The binder covers a mostly greasy patch on a DinB family protein from a Gemmatimonadales bacterium, where one helix and two loops supply most of the surface and a few charged and polar residues sit around the edge. Everything said here about structure or binding is the output of computation, and none of it has been measured.

The target, possibly one domain of a longer protein: MRAGIAIALMGVVWLGTSAGTAAAQQHGAAGPAIEVESIRALLLQGLEQGKAMDIDFARAIPDSALRWAPTPEVRDFAEQVEHTAVDNALFVALGILNVPMPSFGDTAVYLNDKEALVGAVTAAYDWVEQSLRDLPAEEFMVETSLFGQKLPKWRVYLQALEHGYWTRGQLVPYFRMNGMAPPRYRAF

The 67-residue minibinder at the start: SKKELKVLQAFLIAYVYEKGEEKQQEKVDKILKKFGLKSIDDIDKVKDEDVEDLINDIKIFIYDEFV

Computed backbone of the complex, before any changes:
């Protein structure tokens, strides 16, 4: 599916210039800028979805299970929710901003209080999202490094989303082993 | 770079030392000692020629424990 085809229907009969688009494939300033804004929008949507799901999980877990884990070798529930949000921020701090992460709250407080945990998660996602909103379009394809892997900066945000899904998926059994269904999955 | 080292220092302070994860603290302390450092607060005292090796060792630790 090619977005330029729809535009060409209104203008191409007029211009005939669409013949040049194949050779100018995405190296022109307009082409890369349009693709960047689509990528930015998709990544922001994903971050908002992850934030909403983390909040749903934190609010739905019984207080008795907030600090519960299936075995001593895995993170307890509150730590797993923290992990999703904090790792996003770490990837951005290392791969995008090269500045220390701000505090998202007192860990001794928010690991033991569901609404404080919601607050910390919200702050971390908001900080990450702001960094993406502020990332200049010309920086999206600029190379950075994350744990020895070279990647374009926009992929740092995709990596954060993927890691968040991997971690959050581990929480579904926590609800079941504590006698309840997890919150409904939020698709997109 | 020493700027990147400050990013790592802030993370380790918050999520290893202040959180009270004793076994993780011991692992980080061992890395610091390898580079002649007595405390996470002294990270800026690492020798210039050792900065990248220290960064690499810290990143390996963070990857194994937090990623």
């Amino acid at each position: 599916m090619r977005a330029g085809i729809a535009i060409a229907l209104m203008g191409v009969v007029w211009l005939g210039t669409s013949a040049g688009t194949a050779a100018a494939q995405q190296h022109g300033a307009a082409g890369p800028a349009i693709e960047v804004e689509s990528i930015r929008a998709l990544l922001l949507q994903g971050l908002e979805q992850g934030k909403a799901m983390d909040i749903d999980f934190a609010r739905a877990i019984p207080d008795s299970a907030l600090r519960w884990a299936p075995t001593p070798e895995v993170r307890d529930f509150a730590e797993q929710v923290e992990h999703t949000a904090v790792d996003n921020a770490l990837f951005v701090a290392l791969g995008i901003l090269n500045v220390p992460m701000p505090s998202f709250g007192d860990t001794a407080v928010y690991l033991n209080d569901k609404e404080a945990l919601v607050g910390a998660v919200t702050a971390a996602y908001d900080w990450v999202e702001q960094s993406l909103r502020d990332l200049p379009a010309e920086e999206f394809m600029v190379e950075t490094s994350l744990f020895g892997q070279k990647l374009p900066k926009w992929r740092v945000y995709l990596q954060a989303l993927e890691h968040g899904y991997w971690t959050r998926g581990q929480l579904v059994p926590y609800f079941r082993m504590n006698g309840m269904a997890p919150p409904r999955y939020r698709a997109f | 770079s020493k700027k990147e080292l400050k990013v790592l220092q802030a993370f380790l302070i918050a999520y290893v030392y202040e959180k009270g994860e004793e076994k993780q603290q011991e692992k980080v302390d061992k890395i610091l000692k390898k580079f002649g450092l007595k405390s996470i607060d002294d990270i800026d005292k690492v020798k210039d020629e050792d900065v990248e090796d220290l960064i690499n060792d810290i990143k390996i630790f963070i990857y194994d424990e937090f990623v």

On the target, Leu90, Phe91 and Leu94 form the greasy stretch of helix. Asn98, Val99, Pro100 and Met101 continue it as a loop, and Phe147 and Gly148 lie on another loop. Glu82, His83, Asp87, Thr107 and His163 add charge and polarity.

The starting binder uses two helices. From helix 1, Val7, Leu8, Ala10, Phe11 and Tyr15 pack on the greasy helix and loop, while Lys19 forms a salt bridge with target Glu82. From helix 3, Lys59, Ile62 and Tyr63 pack on Phe147. At the C-terminal end, the backbones of Phe66 and Val67 hydrogen-bond to His83 and His163. This design is the first incumbent.

## Trial 1: K3Q/V67Y

Introduce K3Q/V67Y and what you get is a large predicted decline in binding, so the incumbent stays. Lys3, early in helix 1, packs on target Asn98. Val67, at the chain's end, packs on Phe91 and Phe147 while its backbone bonds to His163. The model finds no trustworthy placement for the double mutant, so its new contacts are unknown. Tyrosine is much larger than valine and may not fit between those two phenylalanines, but the glutamine could also contribute.

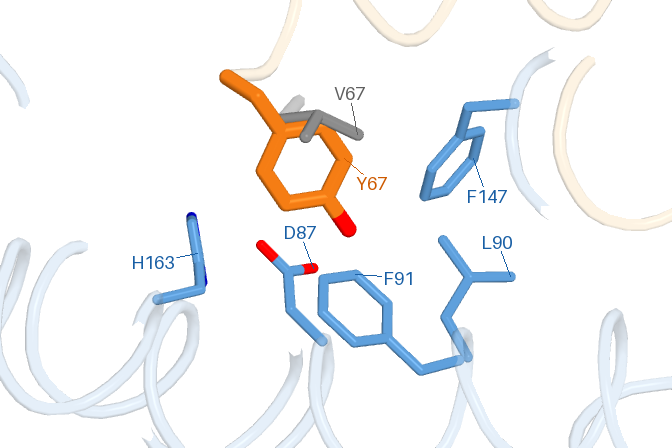
V67Y near target Phe91, Phe147 and His163, with the old side chain in gray, the new one in orange and the target's residues in blue. Here and below, any dashes link polar atoms that lie close in one sampled model; the text follows the consensus of the predictions, so the two can differ.

## Trial 2: L8E/F11A/F66M

Were the binder to take on L8E/F11A/F66M, the predicted result would be a large loss of binding, and the incumbent is kept. Leu8 packs on target Leu94, Phe11 on Leu90 and Met101, and Phe66 offers a backbone hydrogen bond to His83. No reliable pose emerges for the variant. A likely reason is that glutamate brings charge to a greasy surface just as alanine strips away an aromatic ring. The three mutations cannot be separated.

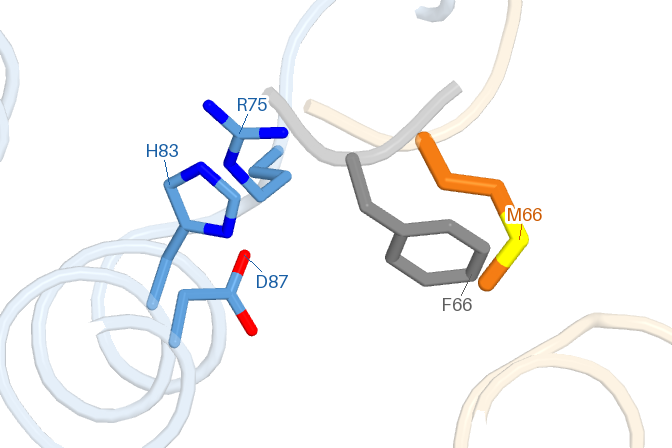
F66M near target Arg75, His83 and Asp87.

## Trial 3: A10L/K59R

For A10L/K59R, predicted binding to the target is much lower, and the incumbent is unchanged. Ala10 is a small residue in the middle of helix 1, resting on target Pro100. Lys59, on helix 3, lies against Phe147. With both replaced, the model no longer commits to a binding arrangement. Arginine keeps lysine's positive charge, so size is the likelier problem: both new side chains are bulkier than the old ones.

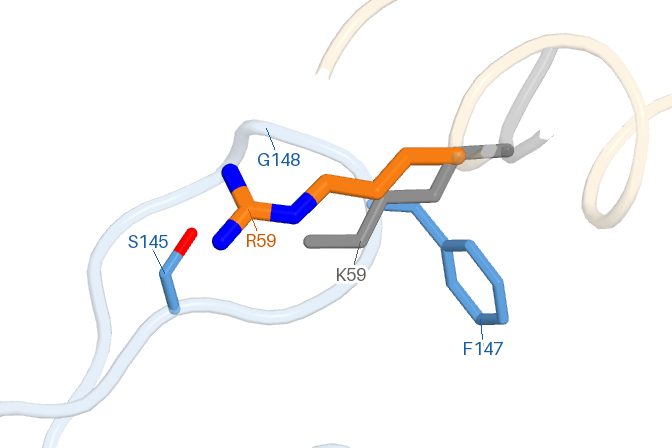
K59R near target Ser145, Phe147 and Gly148.

## Trial 4: E4K/V7L/F66Q

If the binder undergoes E4K/V7L/F66Q, its complex with the target is predicted to form far less readily, so the incumbent holds its place. Glu4 makes only slight contact with target Leu94 and Asn98. Val7 is much busier, packing on Ala93, Leu94, Asn98, Val99 and Pro100. Phe66 contributes its backbone bond to His83. The variant has no dependable pose to compare. Glutamine is polar where phenylalanine is greasy, which may loosen the end of helix 3, though the other two mutations remain possible causes.

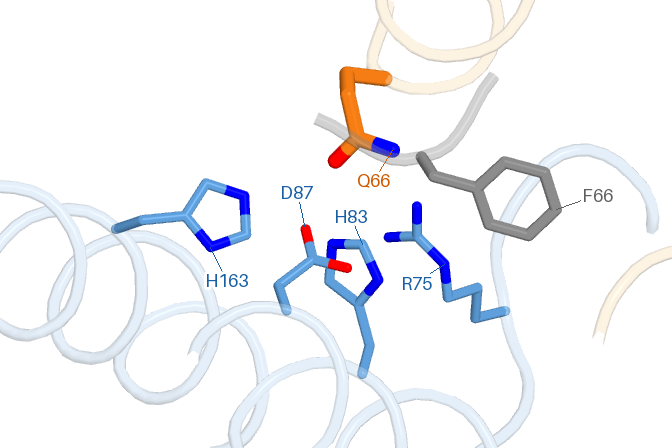
F66Q, with the variant laid onto the earlier design's pose, near target Arg75, His83, Asp87 and His163.

## Trial 5: I13V/E18K

In the I13V/E18K variant, the interaction with the target is predicted to be strengthened, and this design becomes the new incumbent. Ile13 and Glu18 are both on helix 1, and neither has a steady target contact before or after the change. The contacts therefore don't explain the gain. One possibility is charge: Lys18 replaces a negative side chain with a positive one on a helix that runs near target Glu82. I13V is a small trim, and its share is unknown.

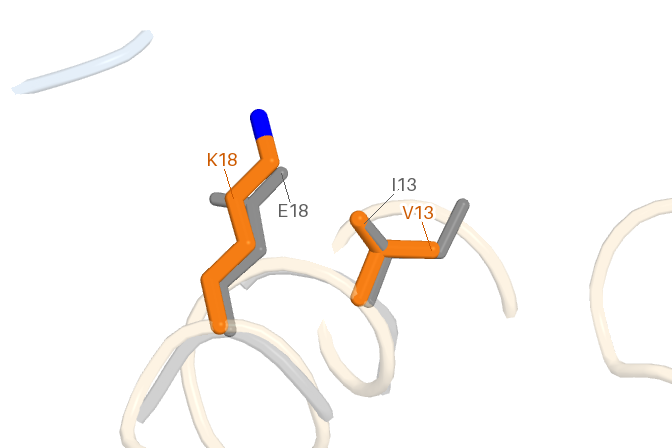
I13V and E18K on helix 1, with no target residue close enough to be drawn.

## Trial 6: V7I/F11W/E26K

Introduce V7I/F11W/E26K and what you get is a predicted decline in binding, so the trial 5 design remains the incumbent. Ile7 keeps all five of valine's contacts, and Trp11 still packs on target Leu90 and Met101. Residue 26, on helix 2, touches nothing steadily in either form. The losses are elsewhere: Ala10 leaves Pro100, and Val67 leaves Phe91 and Phe147. The added bulk on helix 1 may be disturbing its neighbors' fit.

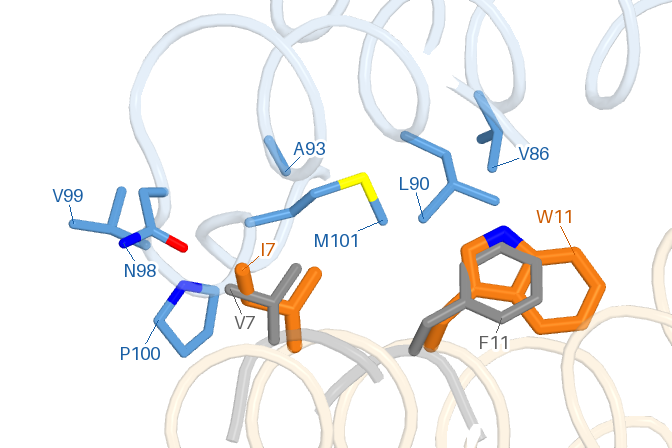
V7I and F11W near target Leu90, Asn98, Pro100 and Met101.

## Trial 7: E4R/Y15W/D57N

Were the binder to take on E4R/Y15W/D57N, the result would be a large predicted loss of binding, and the incumbent stands. Tyr15 packs on target Glu82, Val86 and Met101, and Trp15 reaches the same three. Arg4 touches Leu94 and Asn98 as lightly as Glu4 did, and position 57 has no steady contact. What disappears is Val7's packing on Ala93 and Leu94, together with Leu8's on Leu94. Tryptophan's extra size may shift the helix slightly, though no single mutation is isolated.

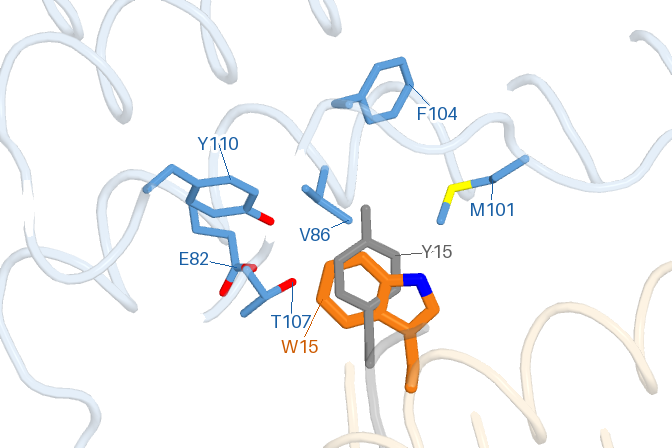
Y15W near target Glu82, Val86 and Met101.

## Trial 8: V7I/E22K/K59Q

For V7I/E22K/K59Q, predicted binding to the target is lower, and the incumbent is retained. Ile7 holds on to valine's contacts, Gln59 still packs on target Phe147, and position 22 on helix 2 stays clear of the target. Phe66 even gains packing on His83, while Ala10 loses Pro100. Glutamine lacks lysine's positive charge, which may matter near this surface, but the contacts alone don't settle it.

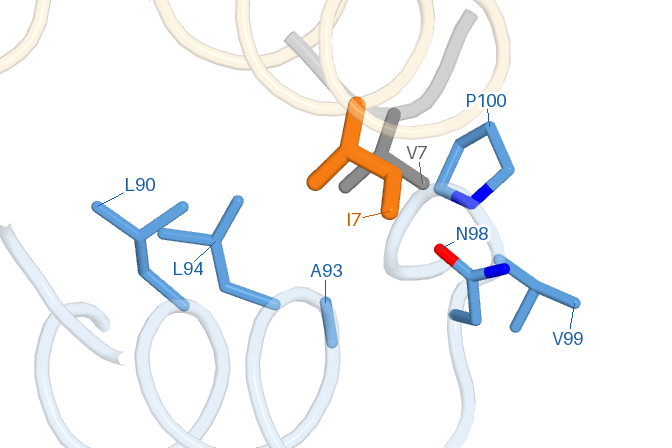
V7I near target Ala93, Leu94, Asn98, Val99 and Pro100.

## Trial 9: V7I/F11W

If the binder undergoes V7I/F11W, its complex with the target is expected to form less readily, so nothing is carried forward. This is trial 6 without the helix 2 mutation, and the outcome is again a plain decline. Both new side chains keep their predecessors' contacts, and Ala10 again loses target Pro100. E26K is therefore not needed to produce the drop. As before, crowding along helix 1 is a reasonable guess.

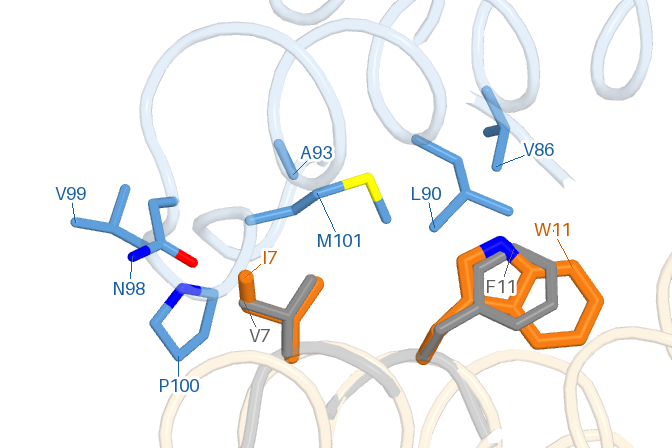
V7I and F11W near target Leu90, Val99, Pro100 and Met101.

## Trial 10: A10T/I40A/K59Q

In the A10T/I40A/K59Q variant, the interaction with the target is predicted to be weakened, and the incumbent is kept. Thr10 still packs on target Pro100 and Gln59 on Phe147, while residue 40 sits in a loop away from the interface. The variant also sheds an unfavorable closeness between binder Glu21 and target Glu79, yet it ranks lower. The loss of lysine's charge at position 59 may again contribute, but the contact list offers no clear cause.

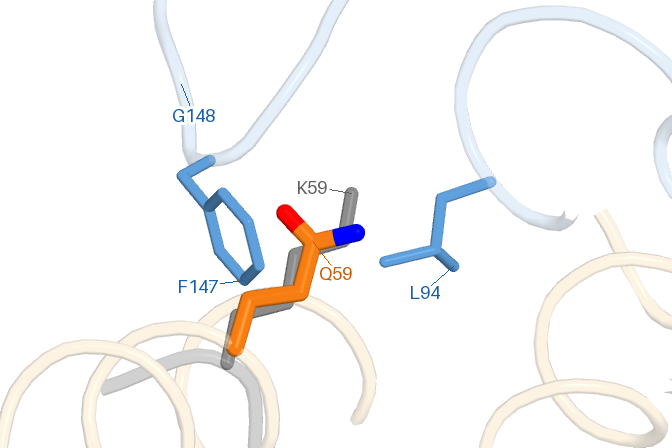
K59Q near target Leu94, Phe147 and Gly148.

## Trial 11: F11W/Y63L

Introduce F11W/Y63L and what you get is a large predicted decline in binding, leaving the incumbent in place. Phe11 packs on target Leu90 and Met101 from helix 1, and Tyr63 packs on Phe147 from helix 3. The model gives no pose worth trusting for the pair. Leucine replaces an aromatic ring that faces Phe147, which may cost ring-to-ring packing, but tryptophan's part in the loss stays open.

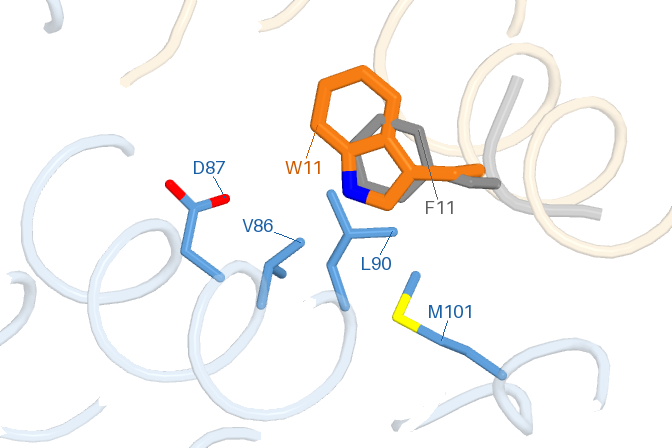
F11W near target Val86, Leu90 and Met101.

## Trial 12: Y15L/E21H/K59L

Were the binder to take on Y15L/E21H/K59L, the predicted result would be a large loss of binding, and the incumbent survives. Leu15 keeps only target Glu82 of tyrosine's three partners. His21 removes a negative charge near Glu79, and Leu59 still packs on Phe147. The whole binder shifts, and Lys18 takes over the salt bridge to Glu82 from Lys19. The smaller, non-aromatic leucine probably leaves Val86 and Met101 poorly covered.

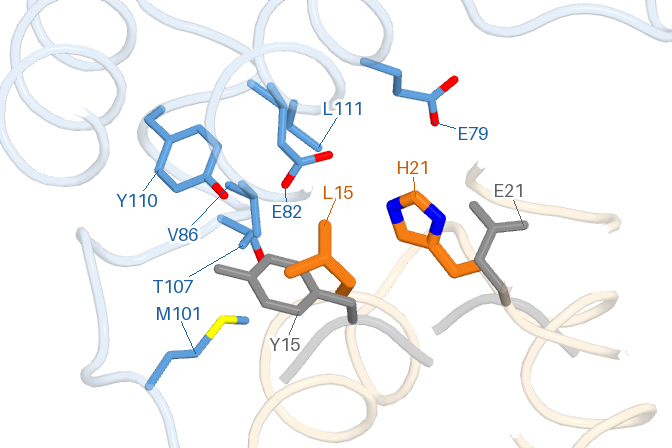
Y15L and E21H near target Glu79, Glu82, Val86 and Met101.

## Trial 13: A14Y/Y15F/K59I

For A14Y/Y15F/K59I, predicted binding to the target is far lower, so the incumbent does not change. Ala14 makes slight contact with target Thr107, Tyr15 covers Glu82, Val86 and Met101, and Lys59 lies on Phe147. No pose of the variant can be relied on. Going from alanine to tyrosine is a big jump in size, and it may not fit beside Thr107. Y15F and K59I could also share in the loss.

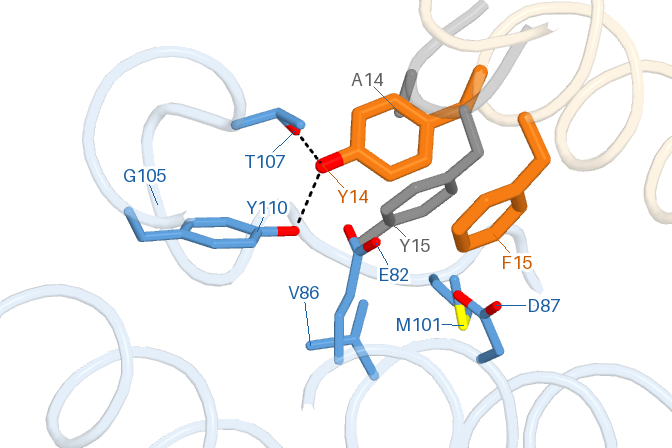
A14Y and Y15F near target Glu82, Val86, Met101 and Thr107.

## Trial 14: Q9A/F11W/D64K

If the binder undergoes Q9A/F11W/D64K, its complex with the target is predicted to form far more readily, and this variant becomes the new incumbent. Trp11 keeps target Leu90 and Met101 and adds Pro100. Positions 9 and 64 have no steady contact in either form. The pose shifts: Leu8 now packs on Asn98, Val99 and Pro100, while Lys3 leaves Asn98 and Val7 leaves Ala93 and Leu94. Tryptophan's broad aromatic surface plausibly suits this greasy patch, but F11W fared poorly in other company, so it cannot take sole credit.

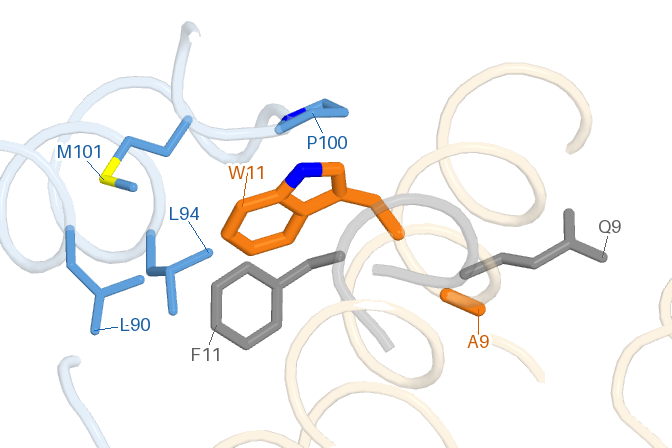
F11W and Q9A, with the old binder laid onto the new pose, near target Leu90, Leu94, Pro100 and Met101.

## Trial 15: L5Q/W11L/F66L

In the L5Q/W11L/F66L variant, the interaction with the target is predicted to be greatly weakened, and the trial 14 design remains the incumbent. Trp11 packs on target Leu90, Pro100 and Met101. Leu5 just brushes Asn98, and Phe66 has only light contact with Arg75, His83 and Asp87. The variant yields no credible pose. Leucine covers less area than tryptophan and has no aromatic ring, a likely handicap here, although three changes are mixed together.

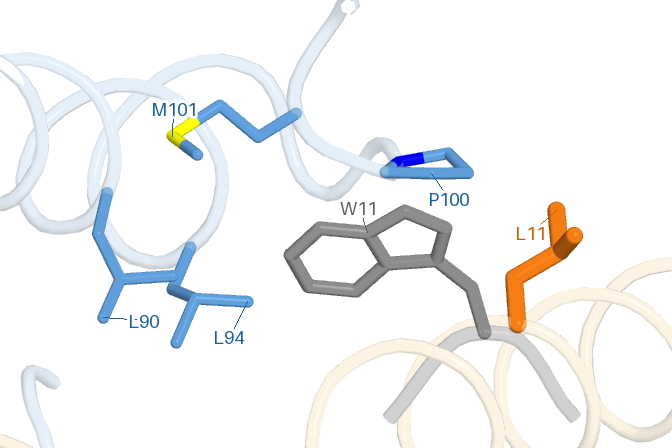
W11L near target Leu90, Leu94, Pro100 and Met101.

## Trial 16: V7I/D29E/I43A

Introduce V7I/D29E/I43A and what you get is a predicted decline in binding, so the incumbent is not replaced. In the current pose Val7 grazes only target Pro100, and Ile7 does the same. Residue 29 on helix 2 and residue 43 in a loop have no steady target contact before or after. The interface gives no explanation. Trimming Ile43 to alanine removes greasy bulk and might affect the binder's own fold, but that is a guess.

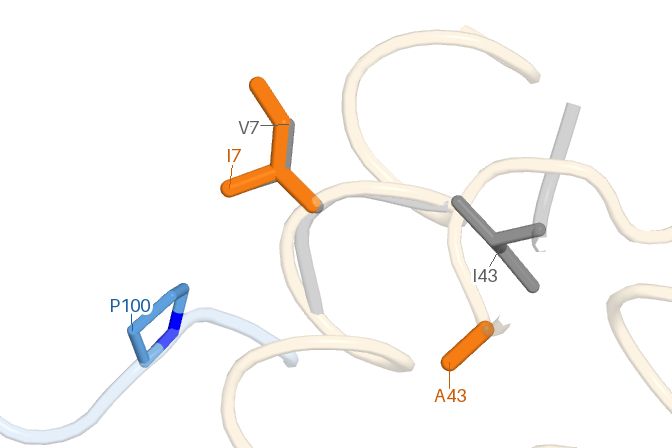
V7I and I43A, with target Pro100 drawn.

## Trial 17: W11F/I60S

Were the binder to take on W11F/I60S, the result would be a large predicted loss of binding, and the incumbent is kept. Phe11 retains target Pro100 and Met101 but gives up Leu90. Ile60, on helix 3, packs on Phe147 and Gly148, and Ser60 has no steady contact at all. Lys59 also loses its side-chain hydrogen bonds to Asn98 and to the backbone of Leu94, while Lys18 gains packing on Thr107. Small, polar serine is a poor substitute for isoleucine against Phe147, though W11F may add to the damage.

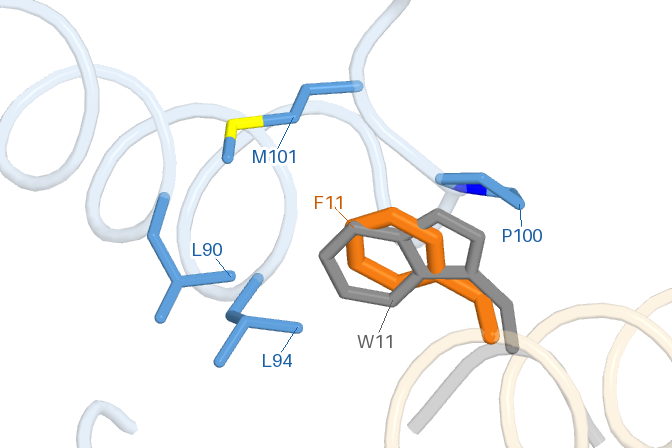
W11F near target Leu90, Leu94, Pro100 and Met101.

## Trial 18: V7I/E26K

For V7I/E26K, predicted binding to the target is steady, and with no gain to carry forward the incumbent stays. Ile7 brushes target Pro100 just as Val7 does, and position 26 remains clear of the interface. Two greasy side chains of similar size at a lightly used position would be expected to behave alike.

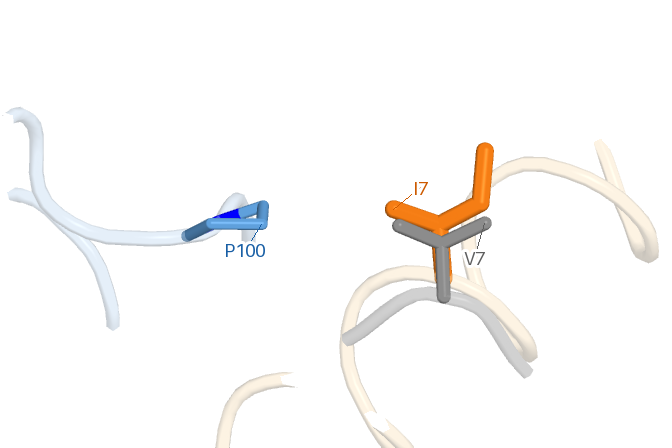
V7I, with target Pro100 drawn.

## The best design

The trial 14 design is the overall best, and it is predicted to bind far better than the starting one. It carries Q9A, F11W, I13V, E18K and D64K: SKKELKVLAAWLVAYVYKKGEEKQQEKVDKILKKFGLKSIDDIDKVKDEDVEDLINDIKIFIYKEFV

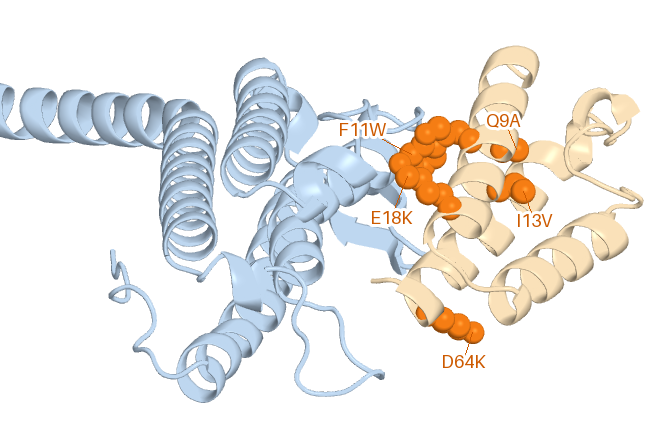
The whole final complex, with the target in pale blue, the binder in pale orange and the side chains that differ from the start as orange spheres.

## What this target wants from a binder

The predictions favor a greasy, partly aromatic face on helix 1. Leu8 covers target Asn98, Val99 and Pro100, Leu12 packs on Leu94, and Trp11 spans Leu90, Pro100 and Met101. Tryptophan at 11 pays off only in the shifted pose that arrives with Q9A and D64K. Before that it appears in three losing combinations, and afterwards both leucine and phenylalanine come with large losses. Tyr15 is best left alone, since tryptophan, leucine and phenylalanine all accompany large declines, always with other changes.

Positive charge suits the rim. Lys19 pairs with target Glu82, and Lys18 hydrogen-bonds to Thr107 in the final model. Lys59 hydrogen-bonds to Asn98 and to the backbone of Leu94, and every replacement tried there, whether arginine, glutamine, leucine or isoleucine, belongs to a losing set.

Around target Phe147, the predictions favor keeping Ile60, Tyr63 and Val67. Val67 also packs on Phe91 and His163, and its backbone bonds to His83 and His163. Phe66 touches the target only lightly in the end, yet methionine, glutamine and leucine there all coincide with large losses.

The changes to avoid are charge in the greasy center, extra bulk at Ala10 or Ala14, and small or polar side chains facing Phe147. Each of these warnings rests on combined mutations, so testing them one at a time would be the most useful next step. Position 7 matters less in the final pose, where isoleucine beside E26K makes no predicted difference.